# Mutating a minibinder against an ASCH domain-containing protein

The target was an ASCH domain-containing protein from Thermoplasmata.

Target sequence: MRERSVPVNFTVESLEKPLGERRVKATIRSRGYIRKHGLKPGEKIEVKYRRKRVGFAVIIKVRRMSYDDLYNPEVFQKAGFTSADELIKVVKGFFSWQWRRIKAGKQKMYFIEFRWI

Starting binder: DEEAKDLLEFLKNLNLKEFKKDEEMWEEFLLNIKDFVEEYFPDELKGVDIDKYDHSFYKNPDGDFIFVATSPDGKVIEINLTKSLRRLLQ

Predicted complex (target, then binder):
Amino acid sequence: MRERSVPVNFTVESLEKPLGERRVKATIRSRGYIRKHGLKPGEKIEVKYRRKRVGFAVIIKVRRMSYDDLYNPEVFQKAGFTSADELIKVVKGFFSWQWRRIKAGKQKMYFIEFRWI
Amino acid sequence: DEEAKDLLEFLKNLNLKEFKKDEEMWEEFLLNIKDFVEEYFPDELKGVDIDKYDHSFYKNPDGDFIFVATSPDGKVIEINLTKSLRRLLQ
Repeated sequence: MRERSVPVNFTVESLEKPLGERRVKATIRSRGYIRKHGLKPGEKIEVKYRRKRVGFAVIIKVRRMSYDDLYNPEVFQKAGFTSADELIKVVKGFFSWQWRRIKAGKQKMYFIEFRWI
Repeated sequence: DEEAKDLLEFLKNLNLKEFKKDEEMWEEFLLNIKDFVEEYFPDELKGVDIDKYDHSFYKNPDGDFIFVATSPDGKVIEINLTKSLRRLLQ
């Protein structure tokens, strides 16, 4: 229902300015994150930086992605980074023991694209 | 089982208190543990879908890592992940 929004929190320092400028259009998360929060196209999210509200957005796409997709400029730029290496440092932290599986193509990540309201 | 070995090794080196300080990484870690438990230890979940449960993870006095899923009405599922991993890897 429209009366609630899902909080999506960002903590990476380099994203503060891109978030405030509405230049972040996507985030990359685990399957568990998608399932826990019910993230799907049309869902309203509350975008936060270090627990402080930045604004609201609507999810427009949720898709599986591979390790190689991290090198796609459309992916890392929408996530708010200027290079694949910057994005990889962040995403690697979300996948701990699973990073080897991600690199080998044995496990997928999820690209959550959103539009600011 | 290569992923189970990787997880056990990760846990051996984990400073839980320091790791929890990054809220974003902590939330993802908990959810990755939940997915791992669902895939590798489904019988220990007794057929319960824990996606919407509250999840927690702690180290007990014996040094074992415990995953806990708590339903909104207070039902608790508790898994000694350390012991379950060791059994799997025997």

All structures and binding outcomes here were predicted, with no affinity measurements behind them.

## Glu24Lys

Glu24Lys ranked far worse than the starting design. In binder helix 3, Glu24 had formed a salt bridge with target Arg29, hydrogen-bonded to target Thr11 and rested against target Phe10 and Phe94. Lysine only grazed Thr11. Reversing the charge beside an arginine probably drove the side chain from its site.

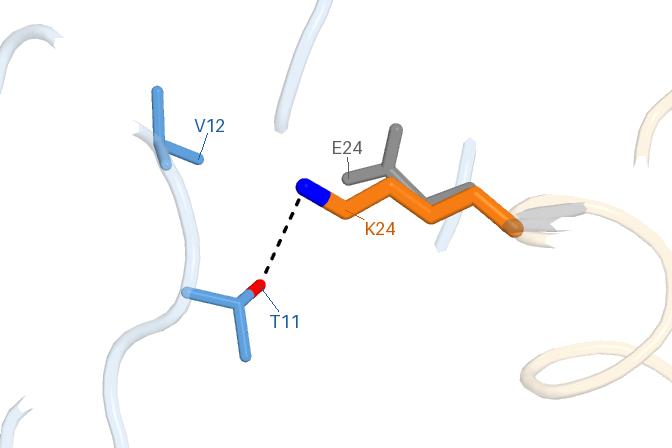
Glu24Lys near target Thr11 and Val12, with the old binder laid onto the new pose, the old side chain gray, the new one orange and target residues blue. Only one of the repeated predictions is pictured each time, with dashes for its possible hydrogen bonds; the text goes by what most predictions agree on, which may be fewer bonds.

## Glu27Gln

Glu27Gln was expected to be a weaker binder than the start. Glu27, also in helix 3, had leaned on target Tyr33 and hydrogen-bonded to target His37, whereas glutamine made no lasting contact. Their sizes are similar, suggesting that the carboxylate mattered.

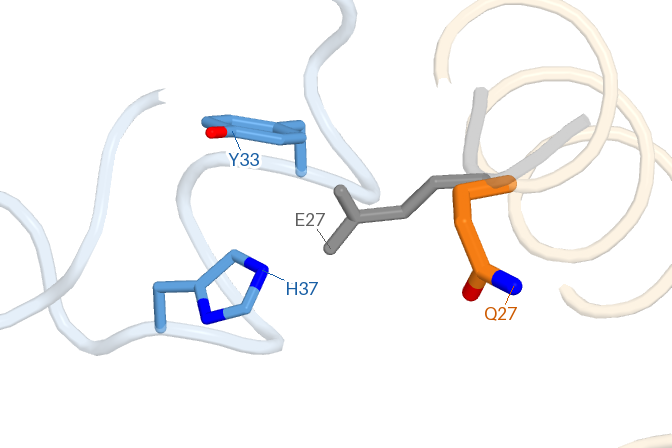
Glu27Gln beside target Tyr33 and His37.

## Glu3Phe, Glu28Gln, Asn32Lys and Phe36Leu

This combination ranked worse than the start. In binder helix 1, Phe3 lost the salt bridge to target Arg101 and the hydrogen bond to target Trp97. In helix 3, Gln28 gave up polar links to target Arg29 and Ser30, and Lys32 lost the hydrogen bond to target Gln98, while Leu36 settled against Trp97. Added positive charge may have suited this basic surface poorly, but no single mutation could be blamed.

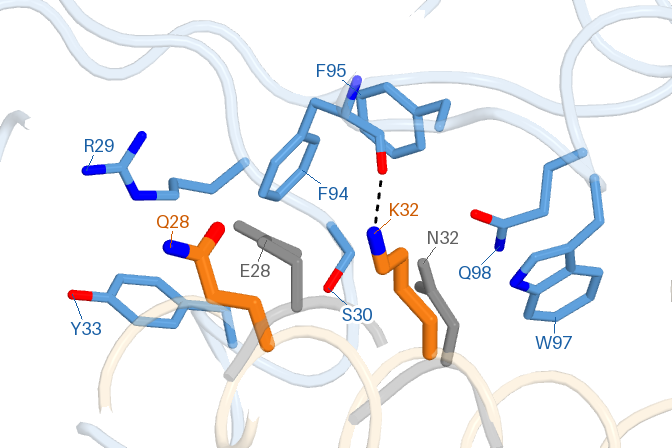
Asn32Lys and Glu28Gln among target Arg29, Ser30, Phe94, Trp97 and Gln98.

## Asp22Thr, Glu23Gln, Met25Ile and Asp54Tyr

The variant ranked below the start. Binder loop residue 22 lost its hydrogen bond to target Thr11, Gln23 traded a salt bridge with target Arg51 for a hydrogen bond, and Ile25 no longer reached target Phe94. Binder Tyr54 found no stable partner. The binder's unchanged Glu24 also lost part of its hold on Thr11, so some harm may have been indirect.

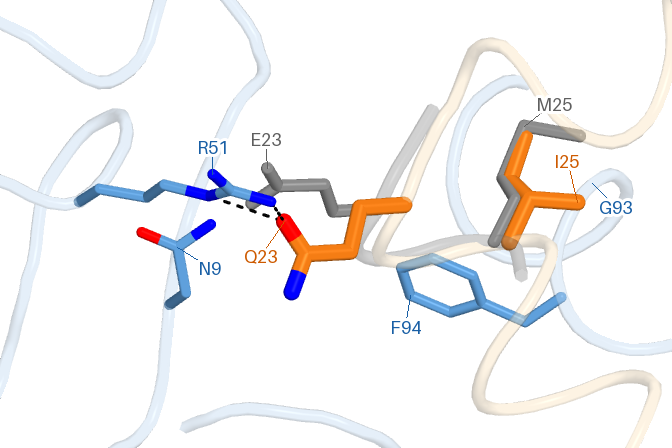
Met25Ile and Glu23Gln with target Asn9, Arg51, Gly93 and Phe94.

## Glu28Met

Glu28Met ranked better and became the best design so far. The glutamate had made a salt bridge to target Arg29 and hydrogen bonds to target Ser30, but lay against the target's aromatic Tyr33 and Phe94. Methionine nestled against all of these and reached target Phe95, while binder Asn32 took over hydrogen bonding to Ser30. A flexible hydrophobic side chain probably suited this site better than a charge, which is costly to remove from water.

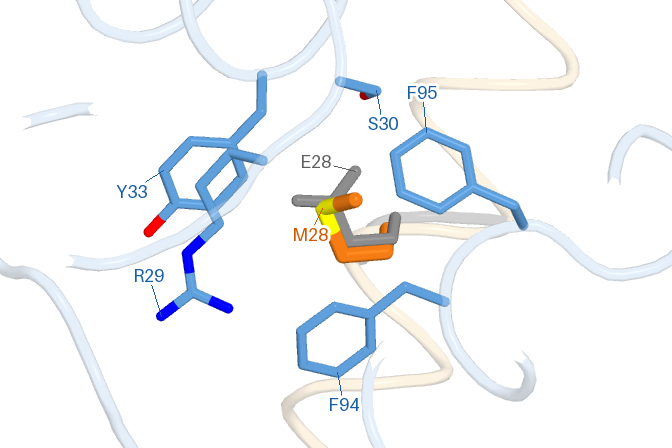
Glu28Met among target Arg29, Ser30, Tyr33, Phe94 and Phe95.

## Glu24Gln

Added to the Met28 design, Glu24Gln ranked about the same and was not kept. Glutamine lost the salt bridge to target Arg29 but still lay against it and preserved the hydrogen bonds to target Thr11. Shape and hydrogen bonding therefore seemed more important here than negative charge.

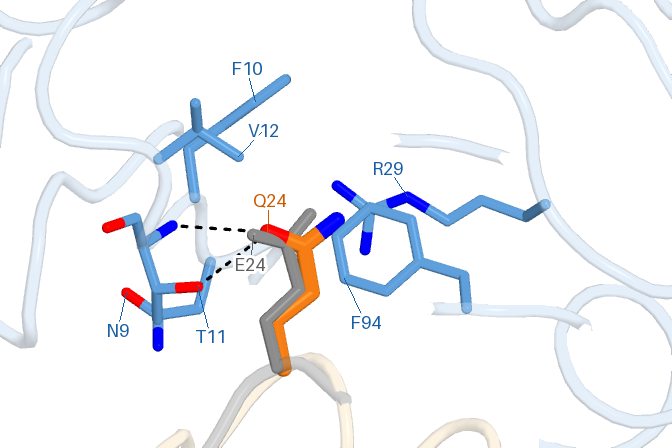
Glu24Gln beside target Phe10, Thr11, Arg29 and Phe94.

## Glu2Trp, Glu24Arg, Glu27Asp and Phe29Leu

Together these mutations were expected to give a far weaker binder than the Met28 design. The original residues had engaged target Arg100, Arg29, His37 and Trp97, respectively. The variant could not be placed reliably, so its contacts were unknown. A positive charge at position 24 was a plausible cause, given Glu24Lys, but was not isolated here.

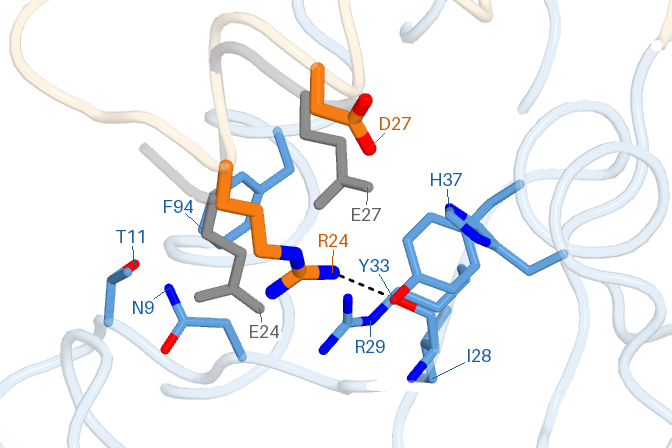
Glu24Arg and Glu27Asp with target Thr11, Arg29, Tyr33 and His37.

## Glu39Lys

Glu39Lys left the ranking essentially unchanged and was dropped. Glu39, in binder helix 3, had no consistent target partner. Lysine came near the like charge of target Arg101, apparently at little cost in this peripheral position.

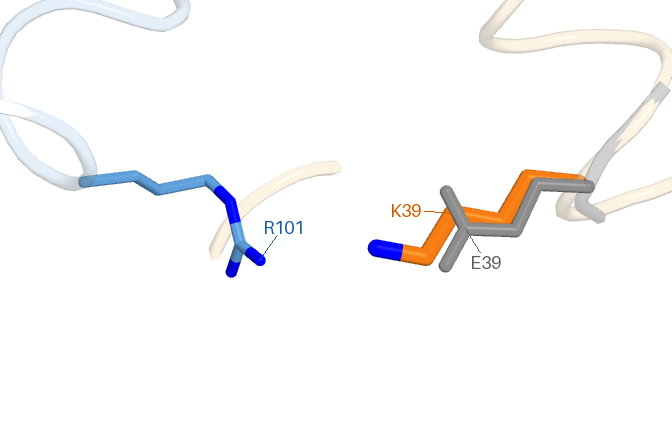
Glu39Lys near target Arg101.

## Leu31Ile

Leu31Ile ranked level with the best design so far and was not retained. Both isomers fitted against target Gly32, Tyr33 and Lys36 from helix 3, which probably explained the tolerance despite some reshuffled contacts elsewhere.

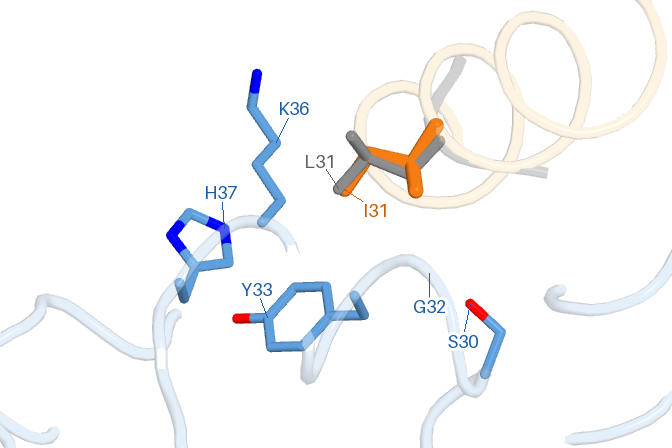
Leu31Ile against target Gly32, Tyr33 and Lys36.

## Asp35Glu

Asp35Glu made no appreciable difference to the ranking and was set aside. The longer helix 3 side chain kept the salt bridge to target Arg31 and added another to target Arg35, but lost a hydrogen bond to the backbone of target Gly32. These effects may have cancelled.

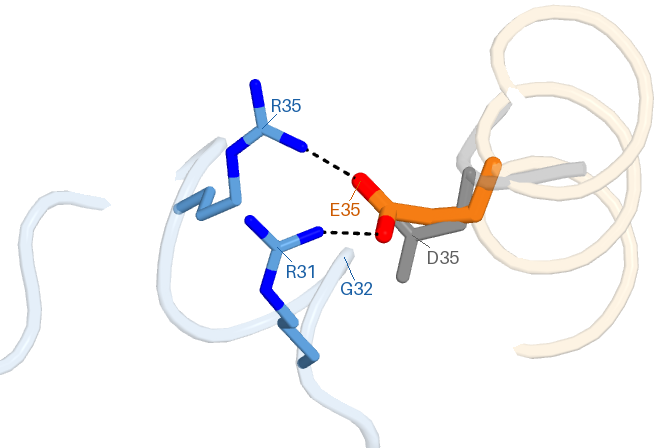
Asp35Glu with target Arg31, Gly32 and Arg35.

## Phe29Asn

Phe29Asn was expected to bind about as well as the Met28 design, which stayed in place. In binder helix 3, the phenyl ring had rested on target Trp97. Asparagine instead hydrogen-bonded to target Ser96 and the backbone of target Gly93, plausibly compensating for the lost aromatic contact.

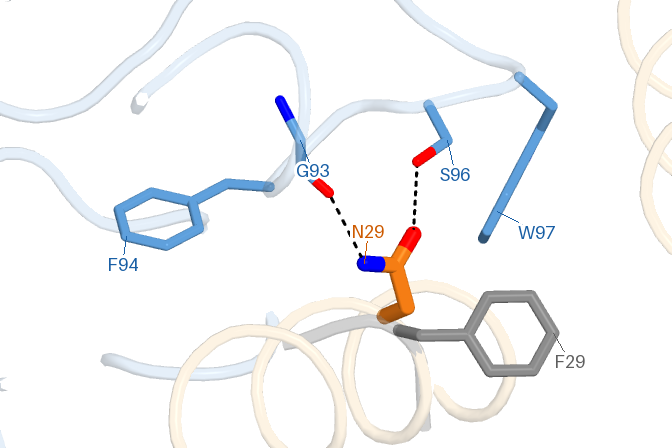
Phe29Asn beside target Gly93, Ser96 and Trp97.

## Glu24Ile, Glu27Trp, Met28Glu and Asp35Gln

This variant ranked far worse than the best design so far. No trustworthy binding arrangement emerged, leaving only the old contacts as a guide. The mutations undid the favorable Met28 and replaced the acidic partners of target Arg29, His37 and Arg31, probably disrupting too much of the helix 3 face at once.

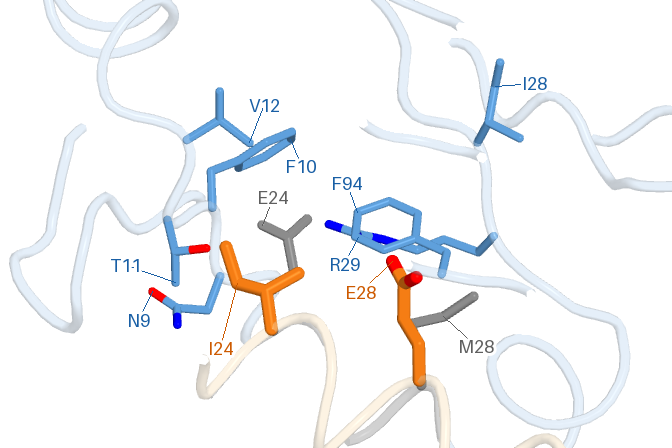
Glu24Ile and Met28Glu near target Thr11, Arg29 and Phe94, with the variant laid onto the earlier design's pose.

## Glu24Gln, Met25Arg, Asn32Asp and Asp51Phe

This set was expected to make a stronger binder and, with Met28 retained, became the best design so far. In a binder loop, Phe51 replaced a salt bridge to target Arg35 with broader packing across target Gly32, Arg35 and Lys36, and its backbone hydrogen-bonded to that lysine. The long hydrocarbon stems of basic residues can offer a ring a useful surface.

Binder Asp32 kept the hydrogen bonds to target Ser30 and Gln98 but lost that to the backbone of target Phe94. Binder Arg25 still touched Phe94, though no longer target Gly93, and binder Gln24 held on to target Thr11. Since Glu24Gln alone had been neutral, the gain probably involved the other mutations, whose effects were not separated.

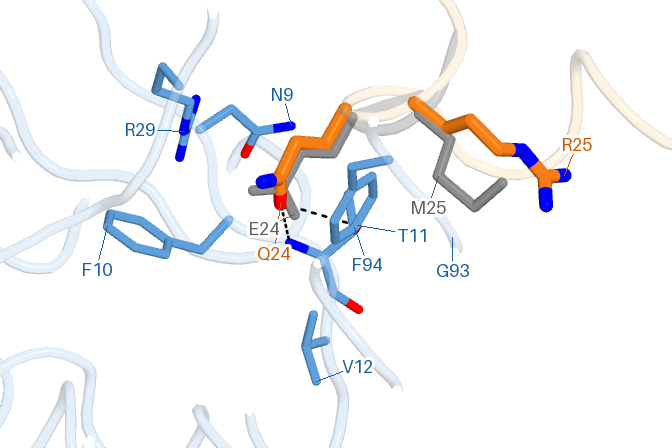
Glu24Gln and Met25Arg with target Thr11, Arg29, Gly93 and Phe94.

## Leu31Ile in the Phe51 background

Leu31Ile again ranked about the same and was not carried forward. Contacts with target Gly32, Tyr33 and Lys36 persisted, and binder Glu27 slipped off target Tyr33 without an evident penalty.

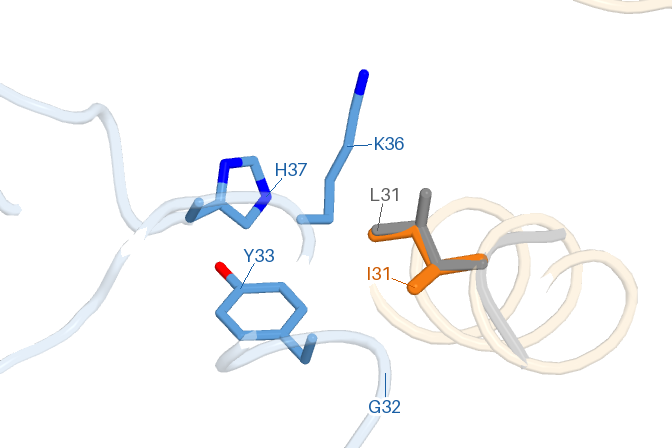
Leu31Ile beside target Gly32, Tyr33, Lys36 and His37.

## Gln24Ser, Glu27Asn, Asp35Glu and Glu38Gln

These helix 3 mutations ranked worse than the best design so far. Ser24 hydrogen-bonded to the backbone of target Asn9 rather than to target Thr11. Asn27 only brushed target Tyr33 and His37, and neither Glu35 nor Gln38 retained a salt bridge to target Arg35. Shorter reach at positions 24 and 27 and reduced negative charge could both have contributed.

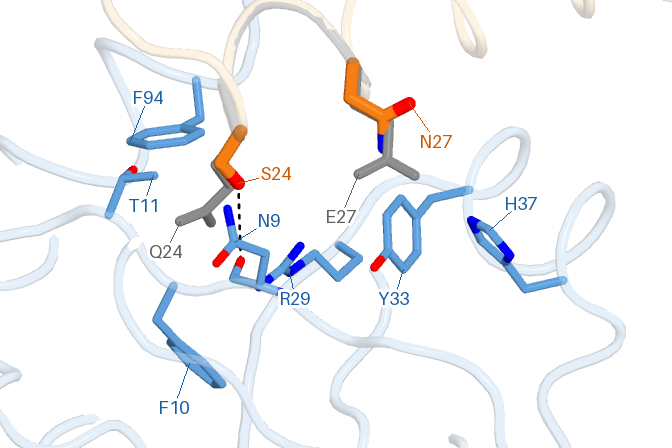
Gln24Ser and Glu27Asn among target Asn9, Thr11, Tyr33 and His37.

## Asp22Leu

A weaker binder was expected from Asp22Leu. Leucine kept this loop's contact with target Phe94 but could not replace the aspartate's hydrogen bond to target Thr11. Nearby, binder Glu23 and Gln24 lost packing against target Arg51 and Arg29, respectively, suggesting that Asp22 helped position the start of helix 3.

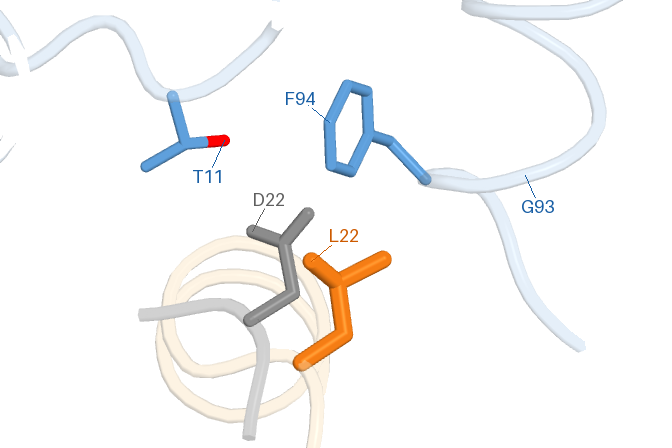
Asp22Leu near target Thr11, Gly93 and Phe94.

## The final design and what the target favored

The best design overall carried Glu24Gln, Met25Arg, Glu28Met, Asn32Asp and Asp51Phe. It ranked far better than the start, and its interface was predicted with confidence.

Final binder: DEEAKDLLEFLKNLNLKEFKKDEQRWEMFLLDIKDFVEEYFPDELKGVDIFKYDHSFYKNPDGDFIFVATSPDGKVIEINLTKSLRRLLQ

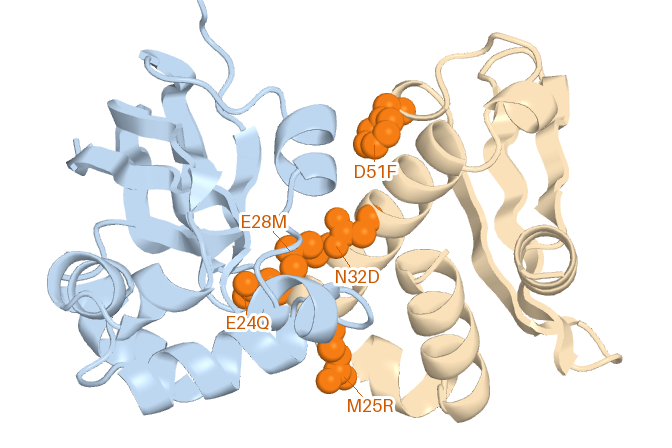
The final complex, with the target pale blue, the binder pale orange and side chains that differ from the start as orange spheres.

Binder helix 3 carried most of the modelled interface, while helix 1 placed Leu7 and Phe10 against target Trp97 and acidic residues near target Arg100 and Arg101. The predictions favored hydrophobic methionine at binder position 28, against target Tyr33, Phe94 and Phe95. Around it they favored polar partners: aspartate at 22 and glutamate or glutamine at 24 for target Thr11, and glutamate at 27 for target His37. Acids at 35 and 38 matched target Arg31 and Arg35. Binder Arg25, Asp32 and Phe51 were supported only as part of a group, while positions 29, 31 and 39 tolerated the single mutations tried.

The predictions argued against a positive charge at binder position 24, against losing the hydrogen bonds to target Thr11 or His37, and against stripping several acids from helix 3 at once where it faced this basic surface.